Biochemist: The target is a ferredoxin from a Planctomycetota bacterium, and the binder is an antibody Fv.

Target sequence: MNAHAGADAVAGWRVIASLAENPPMTISTAWIDEGCIGCGACATVCPQVFVLPMSDAEIAGSARADGLTGTNREQRSALHAHIVAECGDEIEEAAAGCPVDVIRLVA

Starting design: VH: QVQLVQSGAELKKPGSSVKVSCKASGYISPYTTINWVKQAPGQGLEWIGRILLGFGFTHYNQDFKDKATLTVDKSTNTAYMELSSLRSEDTAVYYCARNRSNFLGDWGQGTLVTVSS VL: DIQMTQSPSTLSASVGDRVTITCKASENVEAFLSWYQQKPGKAPKLLIYGASNLETGVPSRFSGSGSGTDFTLTISSLQPDDFATYYCGQNYNGLYTFGQGTKVEVK

Backbone model:
Amino acid sequence: MNAHAGADAVAGWRVIASLAENPPMTISTAWIDEGCIGCGACATVCPQVFVLPMSDAEIAGSARADGLTGTNREQRSALHAHIVAECGDEIEEAAAGCPVDVIRLVA
Amino acid sequence: QVQLVQSGAELKKPGSSVKVSCKASGYISPYTTINWVKQAPGQGLEWIGRILLGFGFTHYNQDFKDKATLTVDKSTNTAYMELSSLRSEDTAVYYCARNRSNFLGDWGQGTLVTVSS
Amino acid sequence: DIQMTQSPSTLSASVGDRVTITCKASENVEAFLSWYQQKPGKAPKLLIYGASNLETGVPSRFSGSGSGTDFTLTISSLQPDDFATYYCGQNYNGLYTFGQGTKVEVK
Repeated sequence: MNAHAGADAVAGWRVIASLAENPPMTISTAWIDEGCIGCGACATVCPQVFVLPMSDAEIAGSARADGLTGTNREQRSALHAHIVAECGDEIEEAAAGCPVDVIRLVA
Repeated sequence: QVQLVQSGAELKKPGSSVKVSCKASGYISPYTTINWVKQAPGQGLEWIGRILLGFGFTHYNQDFKDKATLTVDKSTNTAYMELSSLRSEDTAVYYCARNRSNFLGDWGQGTLVTVSS
Repeated sequence: DIQMTQSPSTLSASVGDRVTITCKASENVEAFLSWYQQKPGKAPKLLIYGASNLETGVPSRFSGSGSGTDFTLTISSLQPDDFATYYCGQNYNGLYTFGQGTKVEVK
């Protein structure tokens, strides 16, 4: 309805969805499997955790306890506790919204 | 608080096509992924593919890539599945289902598609 | 494709019985296994996600266990509402596959 609903509309959607949905799962780690198509949806939903530095999605080093960059597929490093506390709903939404379902979450 | 409501049953002749709708309601975000699942009479579940509701990105089971076409109408939060060149083995109940994380958390009520001569 | 094999195909039980259904994956799916309940004429309903986590609103008599290739759904004390068909389903690789189902019926 509103053409200038950019970032605010997305934020409003996330907030409303979080308040109305089931309790979020407890998340300990996230990683990205092979097959990302570079759509960018995950980084839009949760930029603190998901980034696309080249063309495919990665887990931000600042979100990972080990501080490393990349997909976290091999390392399976835990996410920082403050990241999970602040962004848990968005992390779950990013995984649910991955059209190729390569974003993996473990409680 | 998320509901998926599908279109009604369809009776079709072989060789025709059918378009099944799945309207998402409640607190729906553009990052909602809708999956489609086939259940033939007396049979188990077979995943067809998925579509990202707000963006239209798709991913298909290779077995269905020449049978099913997934689309969205973003303005109504409705996903569609079109089945082409219908045959008797396409007779089934078709479900839409929303991803929750990496699992199918919310399901539509199903749409019976019957293909008979 | 990752094949899921359930056993038994049919299980006759009485109210109050402990019911155990098993699911075996042809490949390691880690914990990316879910259990679904389906009653005649109804859609499947998610019971358990991530092998062992109860979905919101599912009675605590349902539990799941296992990881890798061998998984178990247990109903600790069968209730009249539990007569249904149960499916396991995996999503380790973004390509959902399901077991053939286990029908739990009145003894």

What is the site like?

Structural biologist: It spans helix residues including E92, E93 and A96, the loop from C98 to D101, and a strand carrying R104. All the structures and binding effects here are computed, not measured. HC and LC mark the binder's heavy and light chains, unprefixed residues are the target's, and numbering is sequential along each chain.

Biochemist: Could HC L52I with HC S101V cost the binder some grip?

Structural biologist: Yes, the predicted grip loosens greatly. HC L52, in CDR-H2, rests against G97 and P99, while HC S101, in CDR-H3, grazes residues including A95 and A96. Branched valine may crowd that spot, but the mutant has no reliable pose to show it.

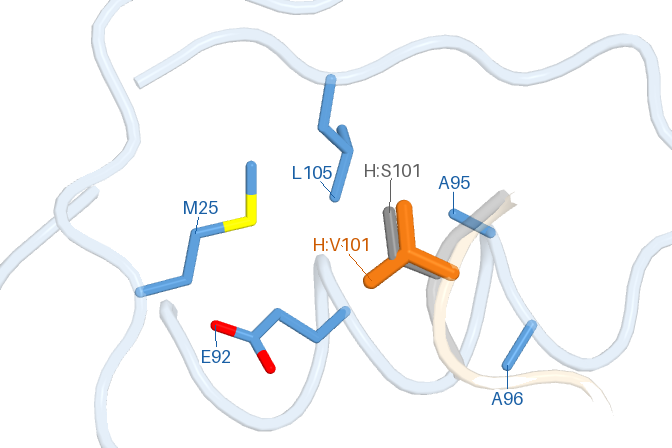
HC S101V is shown near A95 and A96, with the old side chain gray, the new one orange and target residues blue. Dashes in these pictures mark polar contacts in a single prediction; the discussion ignores those that don't recur across predictions.

Biochemist: What is the expected outcome of HC L52Y with HC N99F?

Structural biologist: Probably much diminished binding. HC L52 meets G97 and P99, and HC N99, in CDR-H3, lies against A96. Aromatic rings may be too bulky here, though their contacts cannot be modelled with confidence.

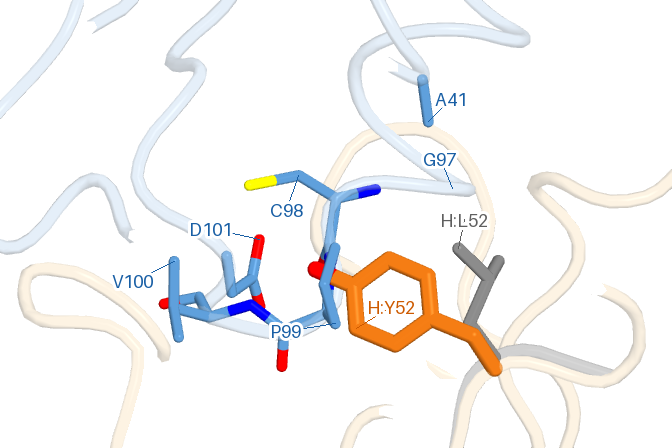
HC L52Y is laid onto the earlier design's pose, near G97 and P99.

Biochemist: Is the mutant with HC N99R and LC A31V going to bind worse?

Structural biologist: No, it is predicted to bind better, and becomes the working design. HC R99 keeps the A96 contact, adding hydrogen bonds to the backbone of A95, A96 and C98 and a salt bridge to D101. Arginine's long, positive side chain plausibly suits these backbone oxygens and the nearby acid. LC V31, in CDR-L1, newly brushes V106 and may contribute too. Elsewhere, HC R98 loses its salt bridge to E21.

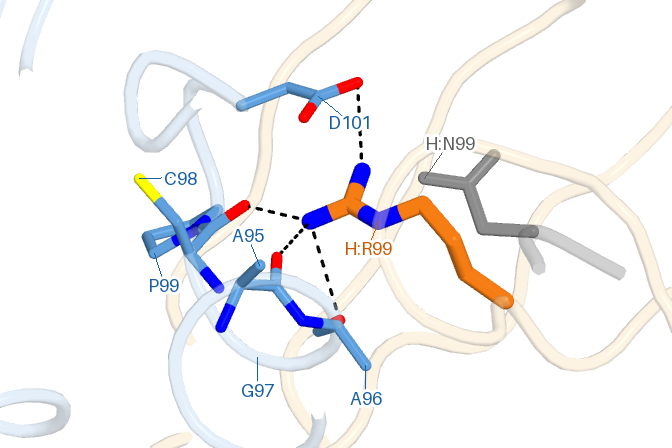
HC N99R is shown with A95, A96, C98 and D101.

Biochemist: Assess whether HC R99N with LC N91G damages binding.

Structural biologist: It does; predicted binding suffers badly, with no dependable pose. The reversion removes the arginine's network, and glycine removes the CDR-L3 side chain that hydrogen-bonds to D101. Stripping partners from that aspartate is the likely cost.

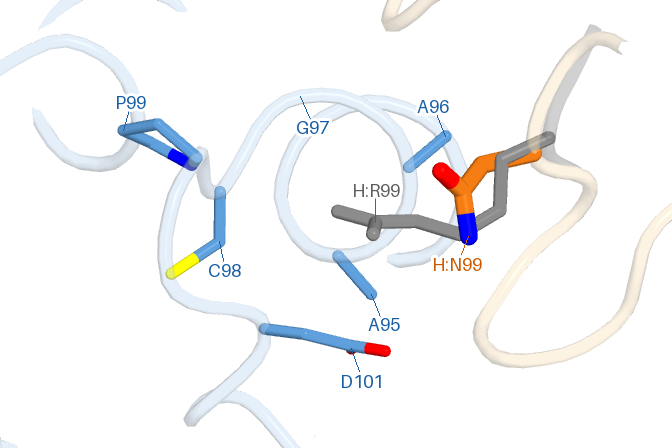
HC R99N is laid onto the earlier design's pose, near A96 and D101.

Biochemist: Suppose someone swaps in HC S29K and HC L52I. Is that an upgrade?

Structural biologist: No, a predicted downgrade. In CDR-H1, HC S29 hydrogen-bonds to E93, whereas lysine only leans against it despite their opposite charges. HC I52 keeps P99 but leaves G97. The lost hydrogen bond may matter, though neither substitution is isolated.

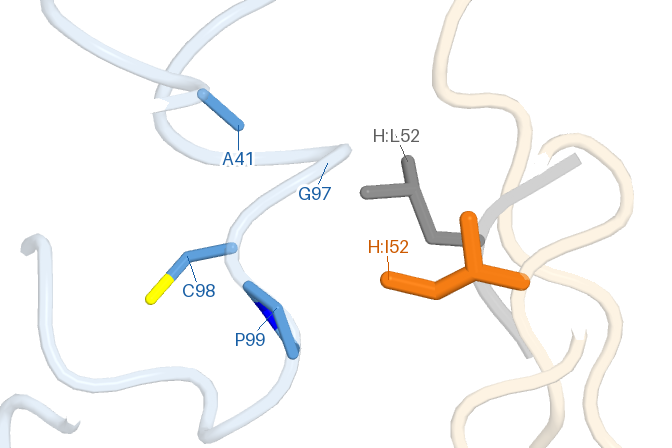
HC L52I is shown with G97 and P99.

Biochemist: With HC G26E and LC E30Y, would the binder hold on more firmly?

Structural biologist: No, less firmly in the prediction. LC E30, in CDR-L1, forms a salt bridge to R76, while neutral tyrosine finds no lasting partner. HC position 26 stays unengaged, so the lost charge pair seems the likelier cause, despite a new backbone hydrogen bond between HC S101 and A96.

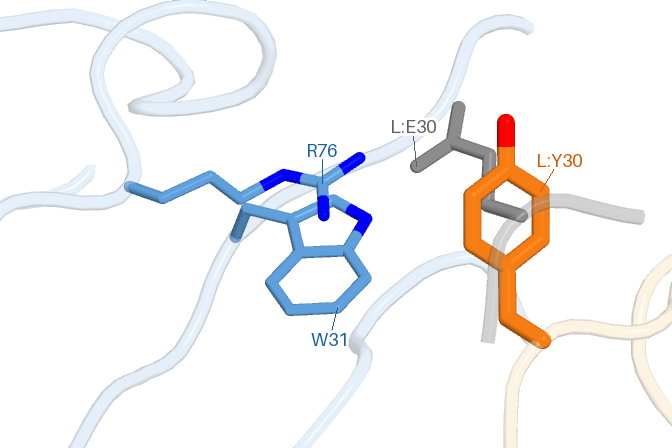
LC E30Y is shown with W31 and R76.

Biochemist: Could HC Y27P with HC Y31R weaken the grip?

Structural biologist: Yes, the modelled grip loosens sharply. HC Y31 lies across T44, V45 and E93; arginine retains only T44 and V45. HC Y27 touches I16 and A20 in the starting design but has no stable contact in the working design, nor does proline. Proline might instead distort CDR-H1.

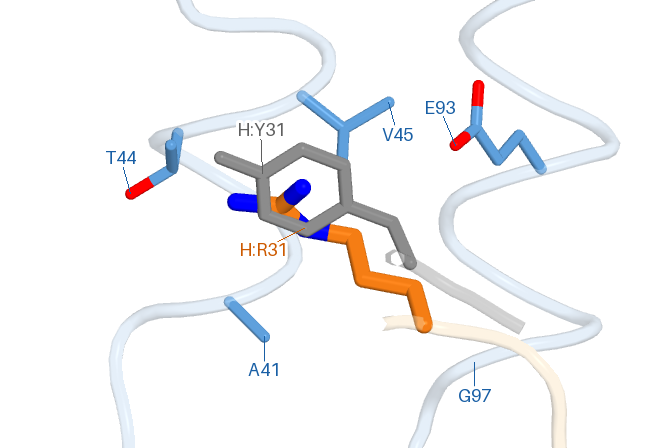
HC Y31R is shown with T44, V45 and E93.

Biochemist: What should we expect from HC R99Q with HC S101V?

Structural biologist: Probably far weaker binding, and no trustworthy pose emerges. Glutamine can donate hydrogen bonds but lacks arginine's reach and its charge for D101. Valine may again crowd the spot where HC S101 skims the helix.

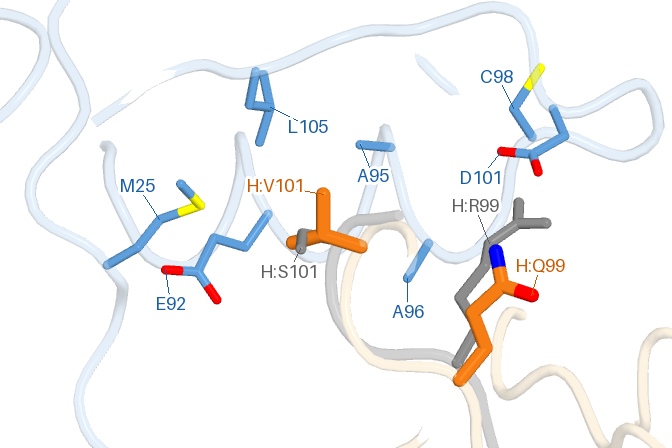
HC R99Q and HC S101V are shown with E92, A96 and D101.

Biochemist: Is HC G26F with LC Y96R going to bind worse?

Structural biologist: Yes, far worse by prediction. HC position 26 still makes no consistent contact, and LC position 96, in CDR-L3, only grazes D101 either way. However, HC N102 loses its hydrogen bond to D101, and LC Y49 leaves M25. The new arginine may disturb the arrangement around D101, but the direct contacts explain little.

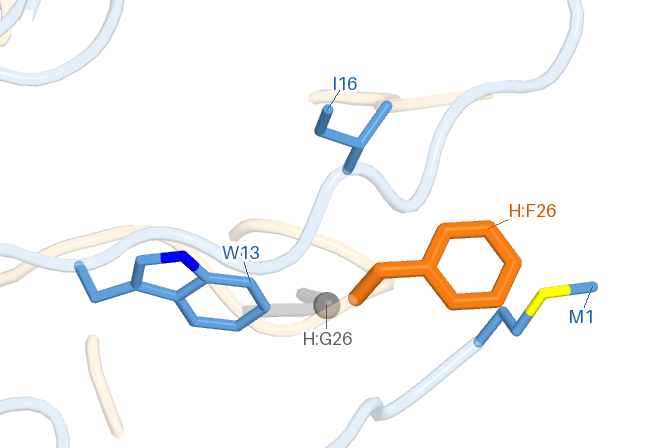
HC G26F is shown with M1, W13 and I16.

Biochemist: Assess whether HC Y27M with HC T33Y harms binding.

Structural biologist: It does; computed binding suffers severely, and the binder's placement becomes uncertain. HC Y27 has no firm contact to lose, but HC T33, in CDR-H1, hydrogen-bonds to the A96 backbone and nestles against G97. Tyrosine probably cannot fit so close to the main chain.

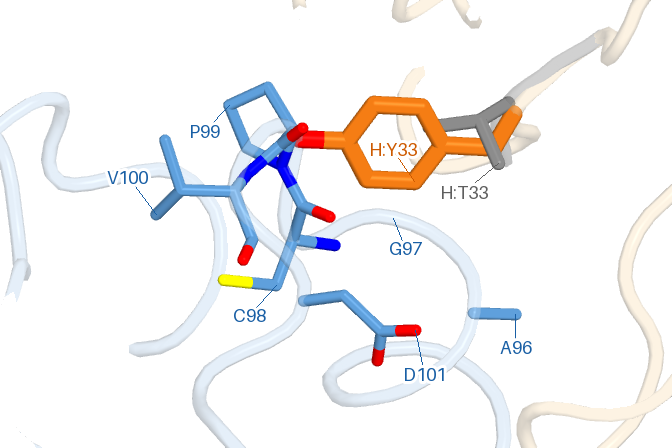
HC T33Y is laid onto the earlier design's pose, near A96 and G97.

Biochemist: Suppose HC Y27W and LC N91W go in. Would that be an upgrade?

Structural biologist: No, a steep predicted downgrade, without a convincing pose. Unlike the unengaged HC Y27, LC N91 hydrogen-bonds to D101 and, through its backbone, to R104. Tryptophan is presumably too large for that polar junction.

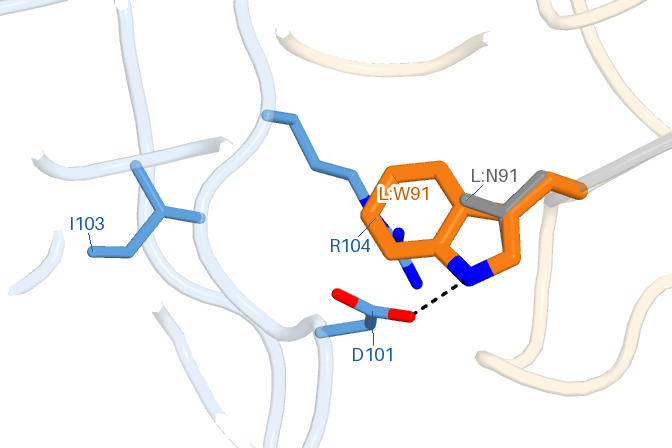
LC N91W is shown with D101, I103 and R104.

Biochemist: Given HC Y31S and HC R50Y, would the binder hold more firmly?

Structural biologist: No, much less firmly, as modelled. HC S31 hydrogen-bonds to E93 but gives up the ring's packing against T44 and V45. In CDR-H2, HC Y50 keeps the arginine's P99 contacts. HC R98 regains E21, yet HC L52 leaves G97, and the hydrogen bonds from HC R99 to A95 and HC N102 to L105 disappear, suggesting a wider loosening.

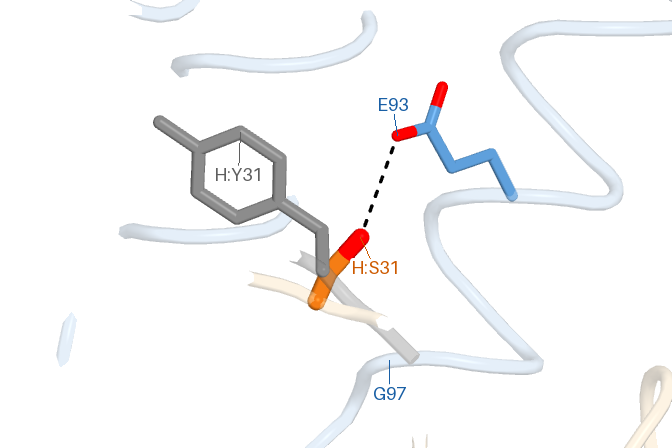
HC Y31S is shown near E93 and G97, with the old binder laid onto the new pose.

Biochemist: Could LC T56I with LC Y92G cost some grip?

Structural biologist: No, the predicted grip tightens, making this the working design. In CDR-L2, LC T56 sits against N22 and P23, while isoleucine just brushes N22. In CDR-L3, LC G92 loses the backbone hydrogen bond to R104 and only skims it and D33. These lighter contacts don't explain the gain.

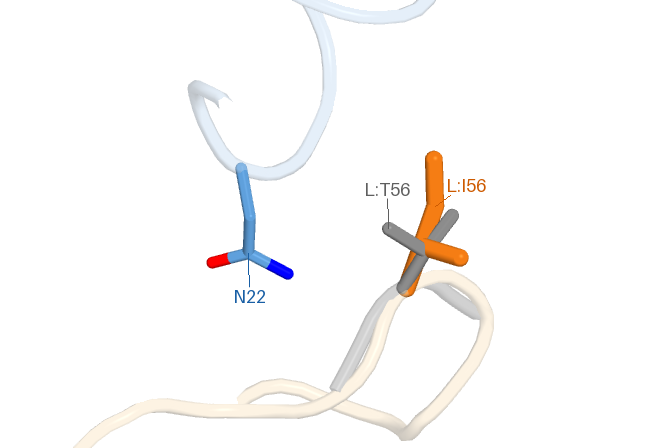
LC T56I is shown near N22, with the old binder laid onto the new pose.

Biochemist: What is the expected result of HC R100K with LC G92L?

Structural biologist: Probably diminished binding. HC position 100, in CDR-H3, only grazes A96 either way, and LC L92 restores the backbone hydrogen bond to R104. Contacts appear with A41, M25 and N22, but HC Y31, HC T33 and HC R50 lose packing against E93, G97 and P99, respectively. That mixed exchange offers no clear cause.

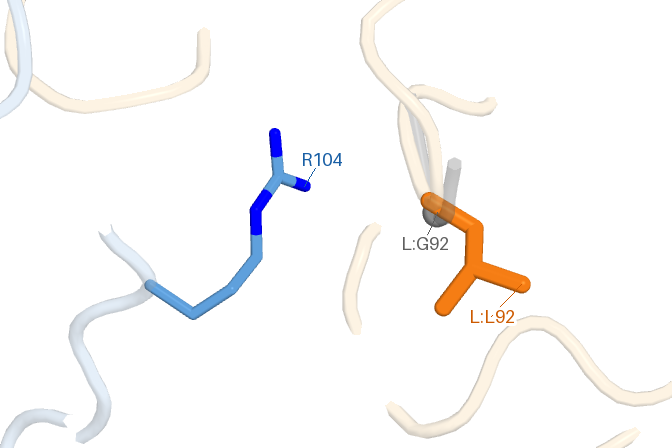
LC G92L is shown with R104.

Biochemist: Is HC L52I with HC R100W going to bind worse?

Structural biologist: No, better in the prediction, so this becomes the working design. Where arginine only skims A96, HC W100 lies against M25 and E92, and the HC S101 backbone gains a hydrogen bond to E92. HC I52 trades G97 for P99, HC Y31 trades T44 for A41, and HC T33 and HC R50 lose some packing. Since HC L52I also appears in poorer mutants, tryptophan's broad ring is the likelier benefit, though that is unproven.

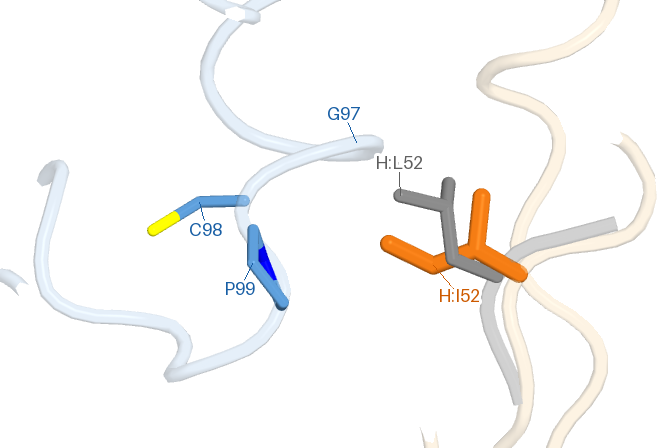
HC L52I is shown near G97 and P99, with the old binder laid onto the new pose.

Biochemist: Assess whether HC I28Y with HC R99F damages binding.

Structural biologist: It does; predicted binding suffers greatly. HC position 28 stays unengaged. HC F99 still touches A96 and D101, but its ring cannot supply arginine's hydrogen bonds or salt bridge. The pose shifts, bringing HC Y27 against I16 and breaking the bond from HC S101 to E92. Filling this space is apparently not enough.

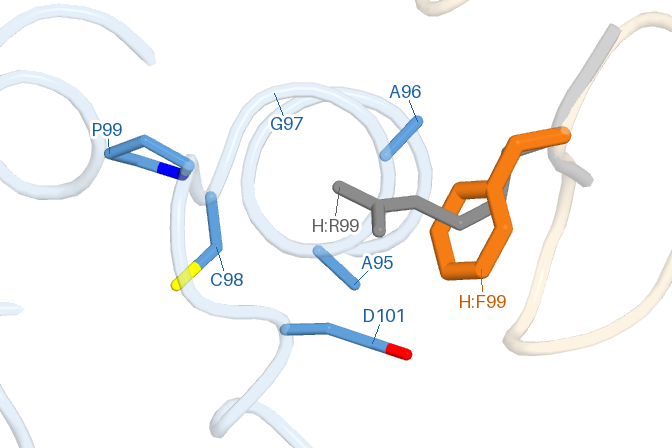
HC R99F is shown with A96, C98 and D101.

Biochemist: Suppose someone swaps in HC Y27I and HC P30G. An upgrade?

Structural biologist: No, more of a wash in predicted binding, so the working design stays. Isoleucine loses only a glancing contact with R14, and HC position 30 has no persistent partner before or after. This part of CDR-H1 seems to carry little of the interface.

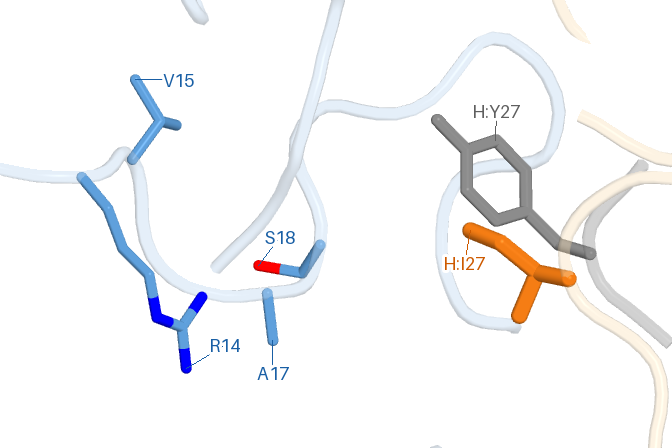
HC Y27I is shown with R14, V15, A17 and S18.

Biochemist: Which design comes out best overall?

Structural biologist: The one carrying HC L52I, HC N99R, HC R100W, LC A31V, LC T56I and LC Y92G. It is predicted to bind far better than the start, with a confidently modelled interface.

Final design: VH: QVQLVQSGAELKKPGSSVKVSCKASGYISPYTTINWVKQAPGQGLEWIGRIILGFGFTHYNQDFKDKATLTVDKSTNTAYMELSSLRSEDTAVYYCARRWSNFLGDWGQGTLVTVSS VL: DIQMTQSPSTLSASVGDRVTITCKASENVEVFLSWYQQKPGKAPKLLIYGASNLEIGVPSRFSGSGSGTDFTLTISSLQPDDFATYYCGQNGNGLYTFGQGTKVEVK

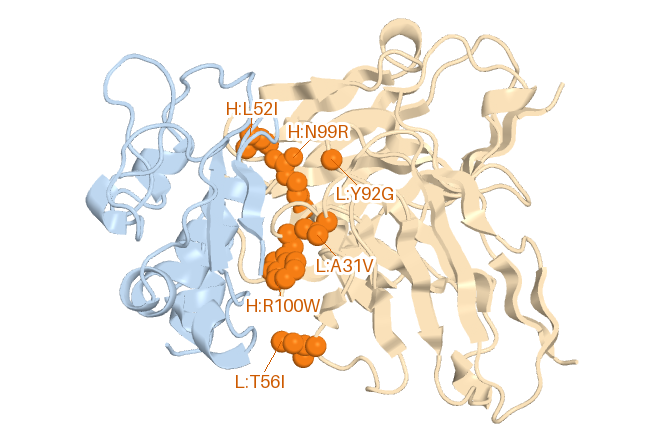
The final complex shows the target in pale blue, the binder in pale orange and side chains differing from the start as orange spheres.

Biochemist: So what does this target want from a binder?

Structural biologist: The predictions favor a polar core around D101. Arginine at HC 99 pairs with that acid and bonds to the A96 and C98 backbone, while HC N102 and LC N91 link D101 to the neighboring strand. HC T33 and HC R50 bond to the target's backbone, HC S29 to E93, and acidic LC E30 pairs with R76.

Around that core, they favor aromatic and nonpolar packing: HC W100 against M25 and E92, HC Y31 against A41 and V45, HC I52 and HC F57 on P99, LC F32 on W31 and R104, LC Y49 on M25, and LC I56 on P23.

Because the substitutions come in pairs, individual blame remains an inference. Still, the predictions argue against uncharged residues at HC 99, added bulk at HC 33 or HC 101, and replacing HC Y31, LC E30 or LC N91.